The starting design was a 115-residue nanobody, modelled against the DNA sulfur modification protein DndE.

Target sequence: MHLNKIKLTKDASDRLKQLKARTGLTPNILSRIGFCMSLSDPAIPDPGEYPEEDREFNRYTLLGEWDALYVAMLRQRMLNDELPDDAVEVDYFRAHLNRGVIALSRQVKSIADLASLAIT

Starting nanobody: QVQLVESGGGLVQAGGSLRLSCAASGFTVSSASSAWYRQAPGKEREWVAAIYRNTGRTKYADSVKGRFTISRDNAKNTVYLQMNSLKPEDTAVYYCYVLYRRDYWGQGTQVTVSA

Predicted structure:
Amino acid sequence: MHLNKIKLTKDASDRLKQLKARTGLTPNILSRIGFCMSLSDPAIPDPGEYPEEDREFNRYTLLGEWDALYVAMLRQRMLNDELPDDAVEVDYFRAHLNRGVIALSRQVKSIADLASLAIT
Amino acid sequence: QVQLVESGGGLVQAGGSLRLSCAASGFTVSSASSAWYRQAPGKEREWVAAIYRNTGRTKYADSVKGRFTISRDNAKNTVYLQMNSLKPEDTAVYYCYVLYRRDYWGQGTQVTVSA
Repeated sequence: MHLNKIKLTKDASDRLKQLKARTGLTPNILSRIGFCMSLSDPAIPDPGEYPEEDREFNRYTLLGEWDALYVAMLRQRMLNDELPDDAVEVDYFRAHLNRGVIALSRQVKSIADLASLAIT
Repeated sequence: QVQLVESGGGLVQAGGSLRLSCAASGFTVSSASSAWYRQAPGKEREWVAAIYRNTGRTKYADSVKGRFTISRDNAKNTVYLQMNSLKPEDTAVYYCYVLYRRDYWGQGTQVTVSA
């Protein structure tokens, strides 16, 4: 997978800043949590809704030692969604990342809300 | 060019049934995954049901499982949503969604369920 840099929308970037302020967690950790939330959403995300506008992640720093796990989870989700043969992995990684950050921002107003997500 | 035209919406009493149609042009429905979404006033658009292109496997939101059925008719190039046991909370604009190389959306059809 050719995935060195990933850019967020302006909206997702702004929400990530707010999440950091609310929780004290790093953008990398928050983005990983959001990504997993998006993978649990049965709707297929539309990469066209998430233009490359603002915050950029380096893949190495975003995923760190967990890179292989996140790529495997994405690939399994893409198979389960029966995506078109020409589907591009980086586009769907970006789509799940953005959708996940937005969803996390809506559900989490403080670090205590993160504990509630883990229980449910 | 891909076009999606929804029809079959209307006013129906609670407990009633409606069948929504999504007539497709510019591609064959069997080569694409299709879904229905809905949006109630003041709410975000929510996913309702999907039918997958290769397997024809279907999935449903918990709120409609057992009451709604998604299907496709390749001869008519149309995707359907059969809605039974309708409830007032099913009131929304229903949108056809198709994933064929990229995402396509219909204009929507209004469904209103009266008590």

All structures and effects described here were determined by computation, and none by experiment. Residues are numbered sequentially along each chain, without an antibody numbering scheme.

The nanobody sat across two acidic stretches of DndE. Its CDR2 loop, through Tyr52, Arg53, Asn54, Thr55 and Arg57, met the target's Asn80 to Asp85, where a helix runs out into a loop. In CDR3, Leu99 rested on the target's Ile44 and Pro84, and Asp103 lay against the target's Asp46. The framework joined in too: Tyr37 touched the target's Ala43, Trp47 covered Pro42 and Ala43, and the binder's Glu44 formed a salt bridge with the target's Arg106.

Each variant carried a single swap and was compared with its parent, the best design up to that point.

The predicted effect of S33N, in CDR1, was neutral for binding. Ser33 had only grazed the target's Asp81 and Glu82, whereas the longer asparagine hydrogen-bonded to the backbone of both and leaned on the target's Ile44. Meanwhile the binder's Tyr37 lost its contact with Ala43, which may have offset the gain. The parent kept its serine.

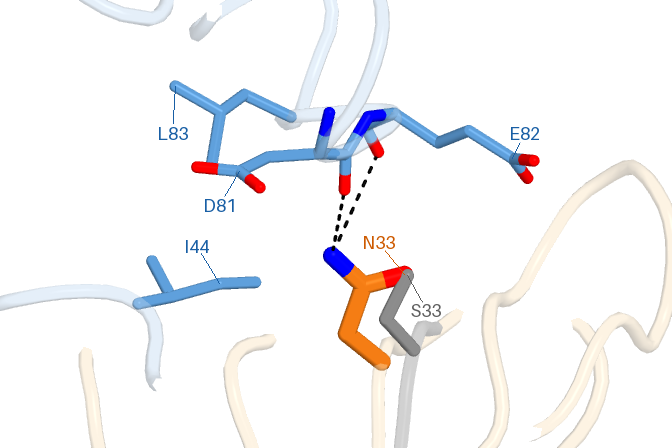
S33N beside the target's Ile44, Asp81, Glu82 and Leu83, with the old side chain in gray, the new one in orange and target residues in blue. These views use one predicted model apiece and draw its polar contacts as dashes; the discussion ignores those that don't recur across predictions.

The N54Y variant, in CDR2, looked like a worse binder than the parent in the model. Asn54 had hydrogen-bonded to the target's Glu82 through its backbone, and with tyrosine the complex could not be placed with confidence. Tyrosine offers the same backbone atoms, so that bond alone does not explain the drop.

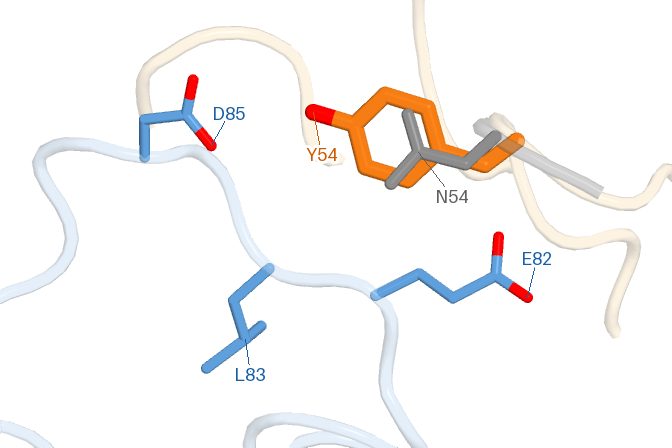
N54Y with the target's Glu82, Leu83 and Asp85.

The R57G variant's affinity for the target was estimated to be lower than the parent's. Arg57 had done double duty in CDR2, forming a salt bridge with the target's Glu82 and a hydrogen bond to the backbone of Asn80. Glycine has no side chain for either job, a likely reason that no reliable pose emerged.

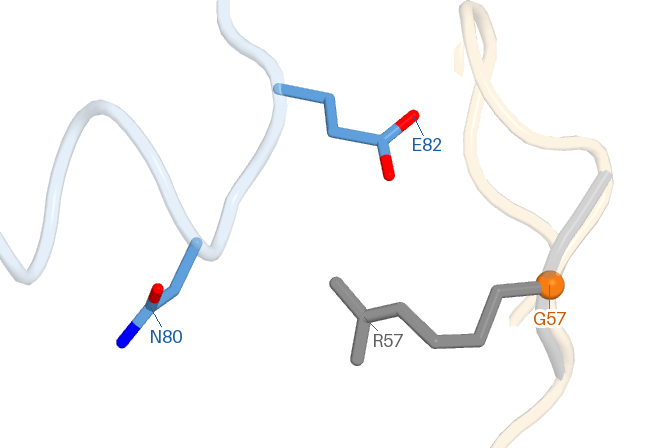
R57G laid onto the parent's pose, with the target's Asn80 and Glu82.

R53L was computed to be unfavorable for binding. The binder's Arg53 had hydrogen-bonded to the backbone of the target's Glu82 and Leu83 and paired its charge with Asp85. The leucine variant had no dependable pose, suggesting that an uncharged, greasy side chain was a poor match for this acidic loop.

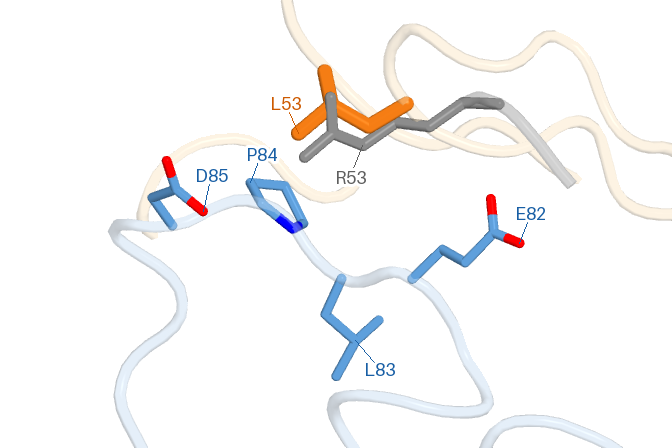
R53L with the target's Glu82, Leu83, Pro84 and Asp85.

With Y52N, the modelled nanobody looked like a weaker binder than its parent. The ring of Tyr52 had lain against the target's Asp81 and Glu82, and after the swap the binding position was uncertain. Even charged residues have carbon surfaces to pack against, and asparagine was probably too small to cover them as the ring had.

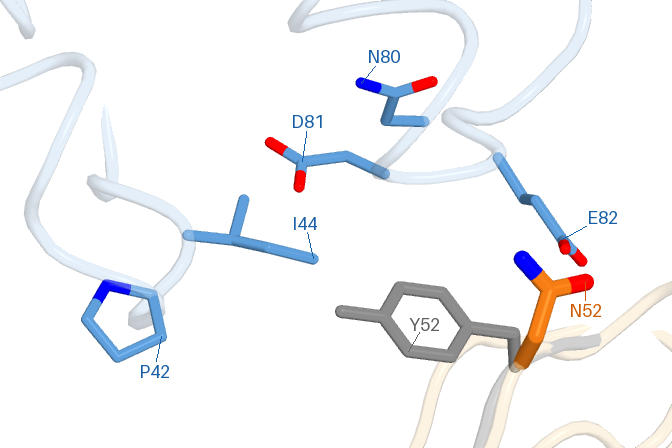
Y52N superimposed on the parent's pose, with the target's Pro42, Ile44, Asn80, Asp81 and Glu82.

Estimated affinity fell below the parent's with L99G, in CDR3. Leu99 had spanned the target's Ile44 and Pro84, a hydrophobic link between the two stretches of the site. Glycine presumably left a gap there and made the loop more flexible, and the prediction did not settle on a trustworthy complex.

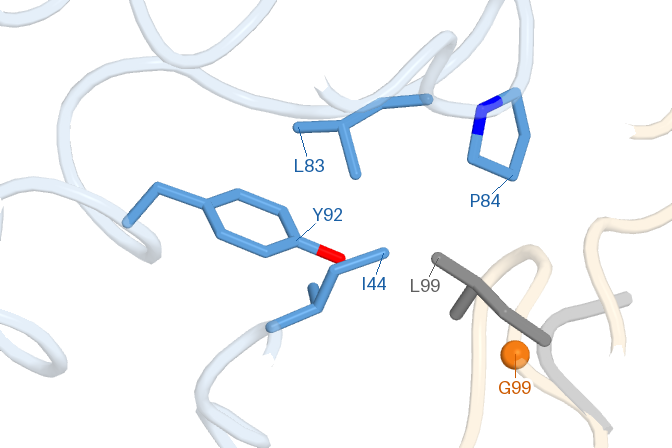
L99G laid onto the parent's pose, with the target's Ile44, Leu83, Pro84 and Tyr92.

The predicted effect of T55M, in CDR2, was unfavorable. Thr55 had packed against the target's Glu82 and hydrogen-bonded to it through both backbone and side chain. Methionine is longer and lacks the hydroxyl that can donate a hydrogen bond to a carboxylate, which may be why its variant could not be positioned confidently.

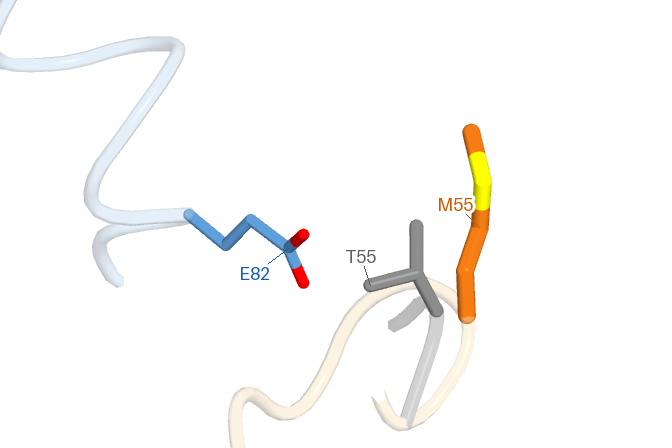
T55M superimposed on the parent's pose, with the target's Glu82.

N54F looked, by computation, like neither a better nor a worse binder than the parent. That tie deserves caution, because the pose was unreliable and the fate of Asn54's backbone bond to the target's Glu82 was unclear. Phenylalanine differs from tyrosine by just a hydroxyl, so bulk alone cannot account for the earlier N54Y result. Asn54 stayed.

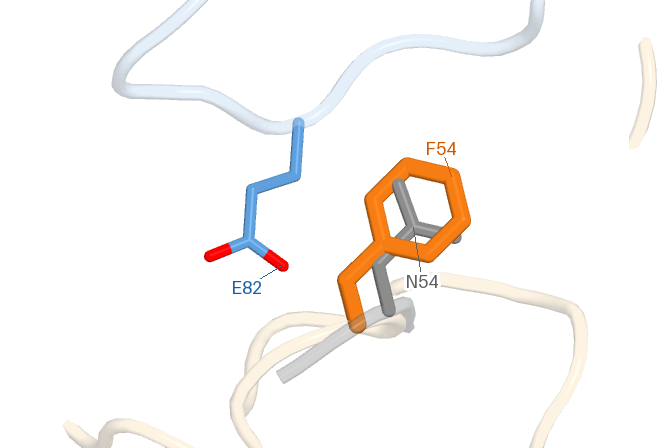
N54F with the target's Glu82.

The L99Y variant's affinity was estimated to be lower than the parent's. In place of leucine's fit against the target's Ile44 and Pro84, there was no convincing pose. A large, flat ring with a polar tip may have been the wrong shape for that spot, so adding bulk served no better than removing it.

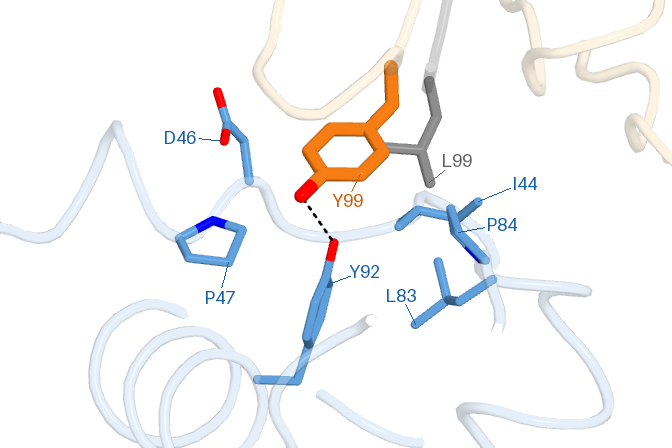
L99Y with the target's Ile44, Asp46, Pro47, Leu83, Pro84 and Tyr92.

L99P was also predicted to be unfavorable for binding, and it too left the pose in doubt. Proline is nonpolar, but its side chain curls back onto the backbone and restricts the loop's shape. It probably could not reach the target's Ile44 and Pro84 as leucine had.

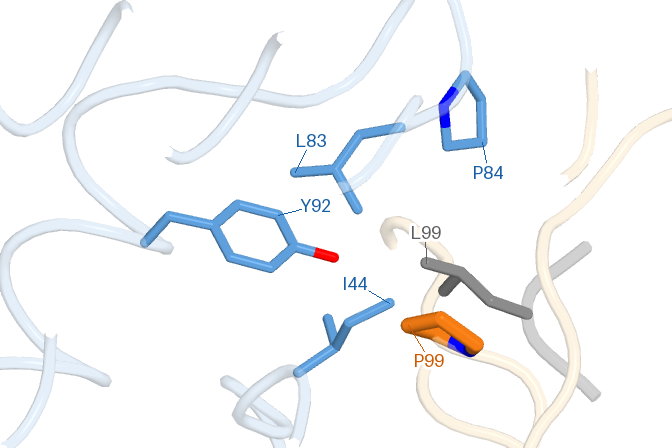
L99P with the target's Ile44, Leu83, Pro84 and Tyr92.

The D103G variant, in CDR3, looked like a better binder than the parent in the model. Asp103 had pressed one negative charge close to another, the target's Asp46. Glycine removed that charge and hydrogen-bonded to Asp46 through its backbone. Relief of the repulsion plausibly outweighed a loss nearby, where the binder's Leu99 came away from Pro84. This variant became the parent.

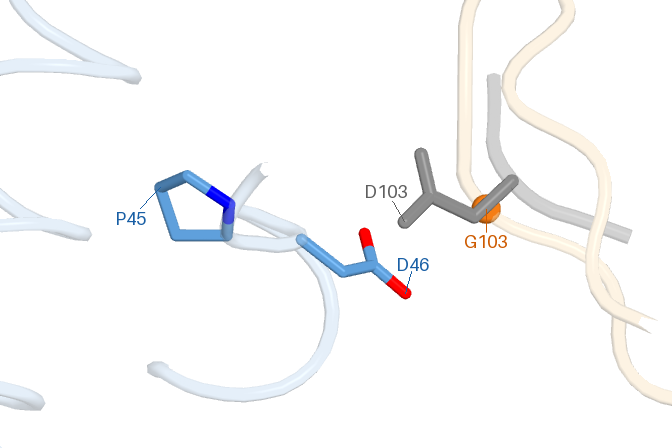
D103G with the target's Pro45 and Asp46.

S33N was then tried on the Gly103 parent, and its estimated affinity was higher than that parent's. Ser33 had been brushing the target's Ile44, Asp81 and Glu82. Asn33 packed against Ile44 and hydrogen-bonded to the backbone of Asp81, while the binder's Arg53 gained contact with Pro84. Unlike the earlier attempt, this one cost no contact elsewhere, which may explain the difference: a swap's value can depend on the rest of the design. Asn33 was carried forward alongside Gly103.

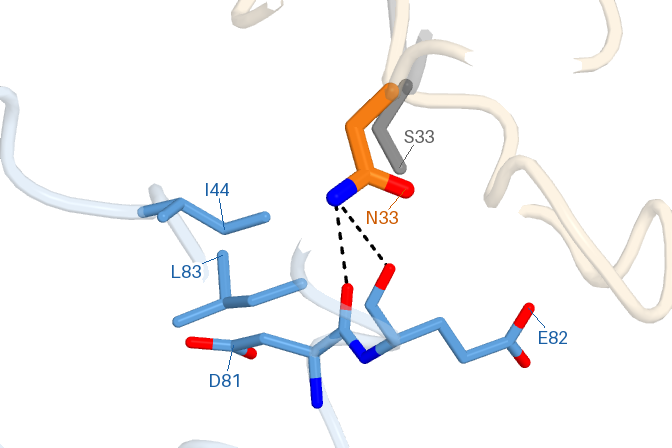
S33N in the Gly103 design, with the target's Ile44, Asp81, Glu82 and Leu83.

The computed effect of L99V was strongly unfavorable. Leu99 had still been resting on the target's Ile44, but valine, one carbon shorter, only skimmed Ile44, Leu83, Pro84 and Tyr92. The binder's Tyr97 picked up contact with Asp46, while Gly103 lost its hydrogen bond to that residue. Together with the glycine, tyrosine and proline results, this suggested that the position needed leucine's particular reach and shape.

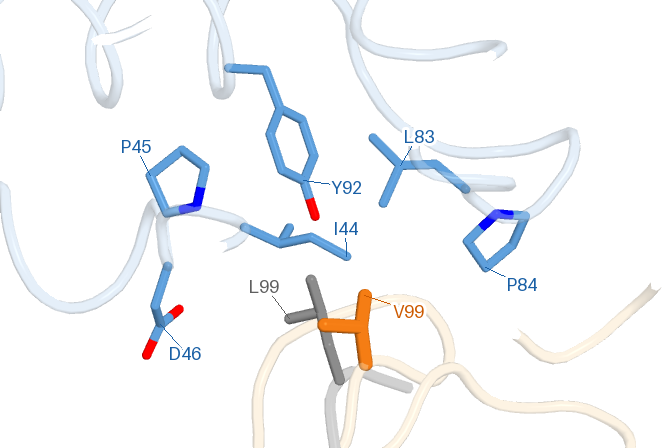
L99V with the target's Ile44, Pro45, Asp46, Leu83, Pro84 and Tyr92.

The modelled R53K variant looked like about as good a binder as the parent. Arg53 had been hydrogen-bonding to the backbone of the target's Glu82 and Leu83 and packing against Pro84. Lysine made only glancing contact with them, and the binder's Leu99 slipped off Ile44. The contacts do not explain the tie, though keeping a positive charge near the acidic loop may have been enough. Arg53 was retained.

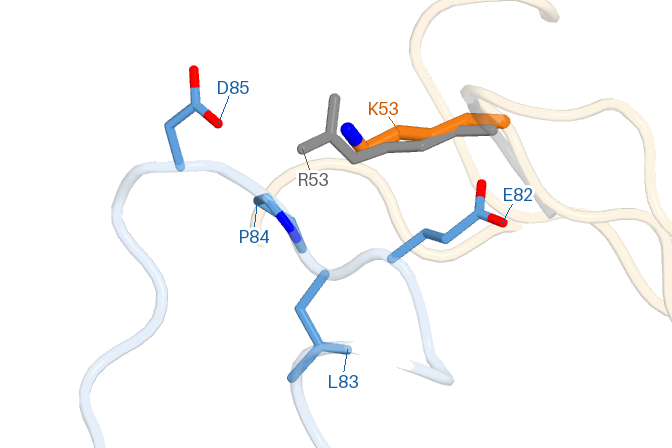
R53K with the target's Glu82, Leu83, Pro84 and Asp85.

With R53F, affinity was estimated to be far lower than the parent's. Phenylalanine lay against the target's Glu82, Leu83 and Pro84, but had neither arginine's hydrogen bonds nor its charge. Since leucine had also fared poorly here while lysine held level, positive charge seemed to matter more than how much surface the side chain covered.

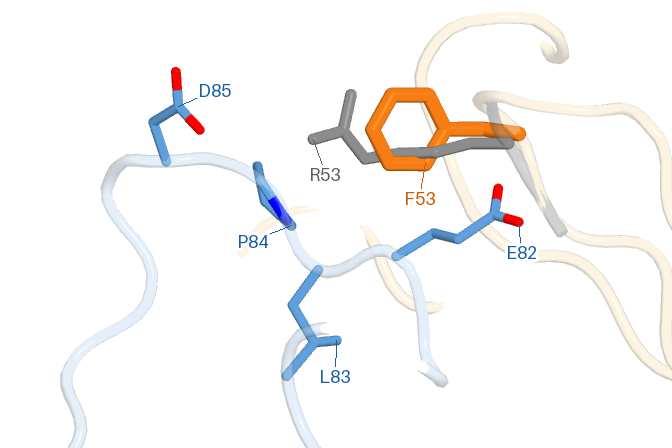
R53F with the target's Glu82, Leu83, Pro84 and Asp85.

Y97H, in CDR3, was predicted to be strongly favorable for binding. Tyr97 had hardly reached the target's Asp46, whereas histidine packed against it and formed a hydrogen bond. Around it, the binder's Leu99 also met Asp46 and framework Trp105 gained a hydrogen bond to the target's Glu49, although Gly103 gave up its own bond to Asp46. The smaller ring, whose nitrogen can donate to a carboxylate, probably let this whole edge settle more snugly. His97 joined Asn33 and Gly103 in the new parent.

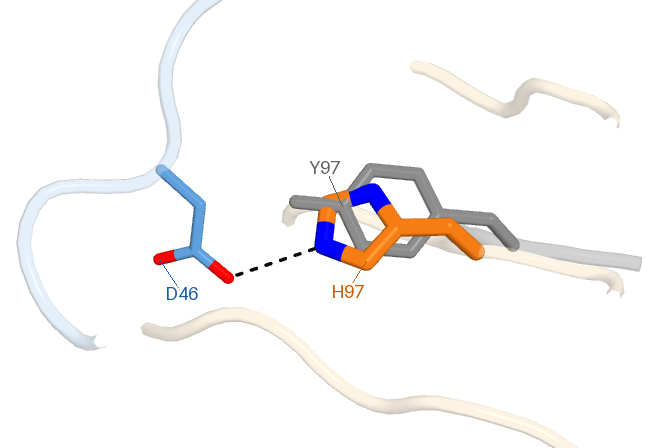
Y97H with the target's Asp46.

The R101K variant looked like neither a better nor a worse binder than the parent in the prediction. Arg101, in CDR3, had formed a salt bridge with the target's Asp86, and lysine found no lasting contact. The bridge may have contributed little, or lysine's charge may have helped from a distance. The parent kept Arg101.

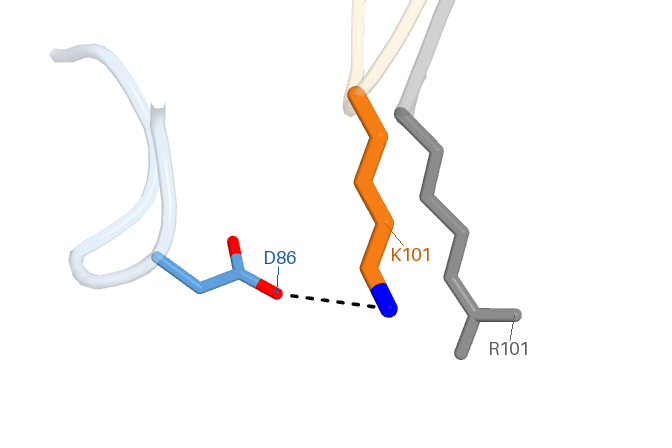
R101K with the target's Asp86.

The best design overall combined S33N, Y97H and D103G. It was predicted to bind far better than the starting nanobody, and its interface was modelled with confidence.

Final nanobody: QVQLVESGGGLVQAGGSLRLSCAASGFTVSSANSAWYRQAPGKEREWVAAIYRNTGRTKYADSVKGRFTISRDNAKNTVYLQMNSLKPEDTAVYYCHVLYRRGYWGQGTQVTVSA

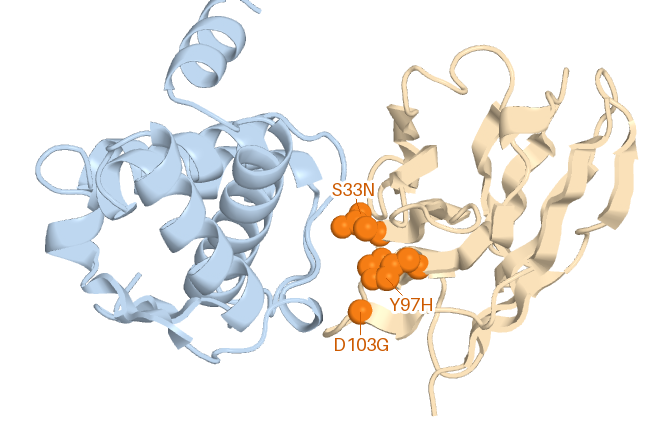
The whole final complex, with DndE in pale blue, the nanobody in pale orange and the side chains that differ from the start as orange spheres.

What the predictions favor against DndE is a binder that meets its acidic patches with positive charges and hydrogen-bond donors. Around the target's Glu82, that means keeping CDR2 intact: a broad ring at 52, the small hydroxyl-bearing threonine at 55, arginine at 57, and a positive side chain at 53, where arginine and lysine came out about even. Asn54 bonded through its backbone, and neither aromatic replacement improved on it.

At the target's Ile44, the models favor leucine at binder position 99, with Asn33 reaching both Ile44 and the backbone of Asp81, though asparagine helped only once Gly103 was present. Facing the target's Asp46, they favor histidine at 97 and glycine in place of the acid at 103. Position 101 took either arginine or lysine. The binder's Glu44, Trp47 and Trp105 completed the final interface, but were never swapped, so their importance is untested.

The predictions argue against a negative charge beside the target's Asp46, greasy replacements at binder positions 53 and 55, trimming Tyr52 or Arg57, and exchanging Leu99 for something shorter, bulkier or more rigid.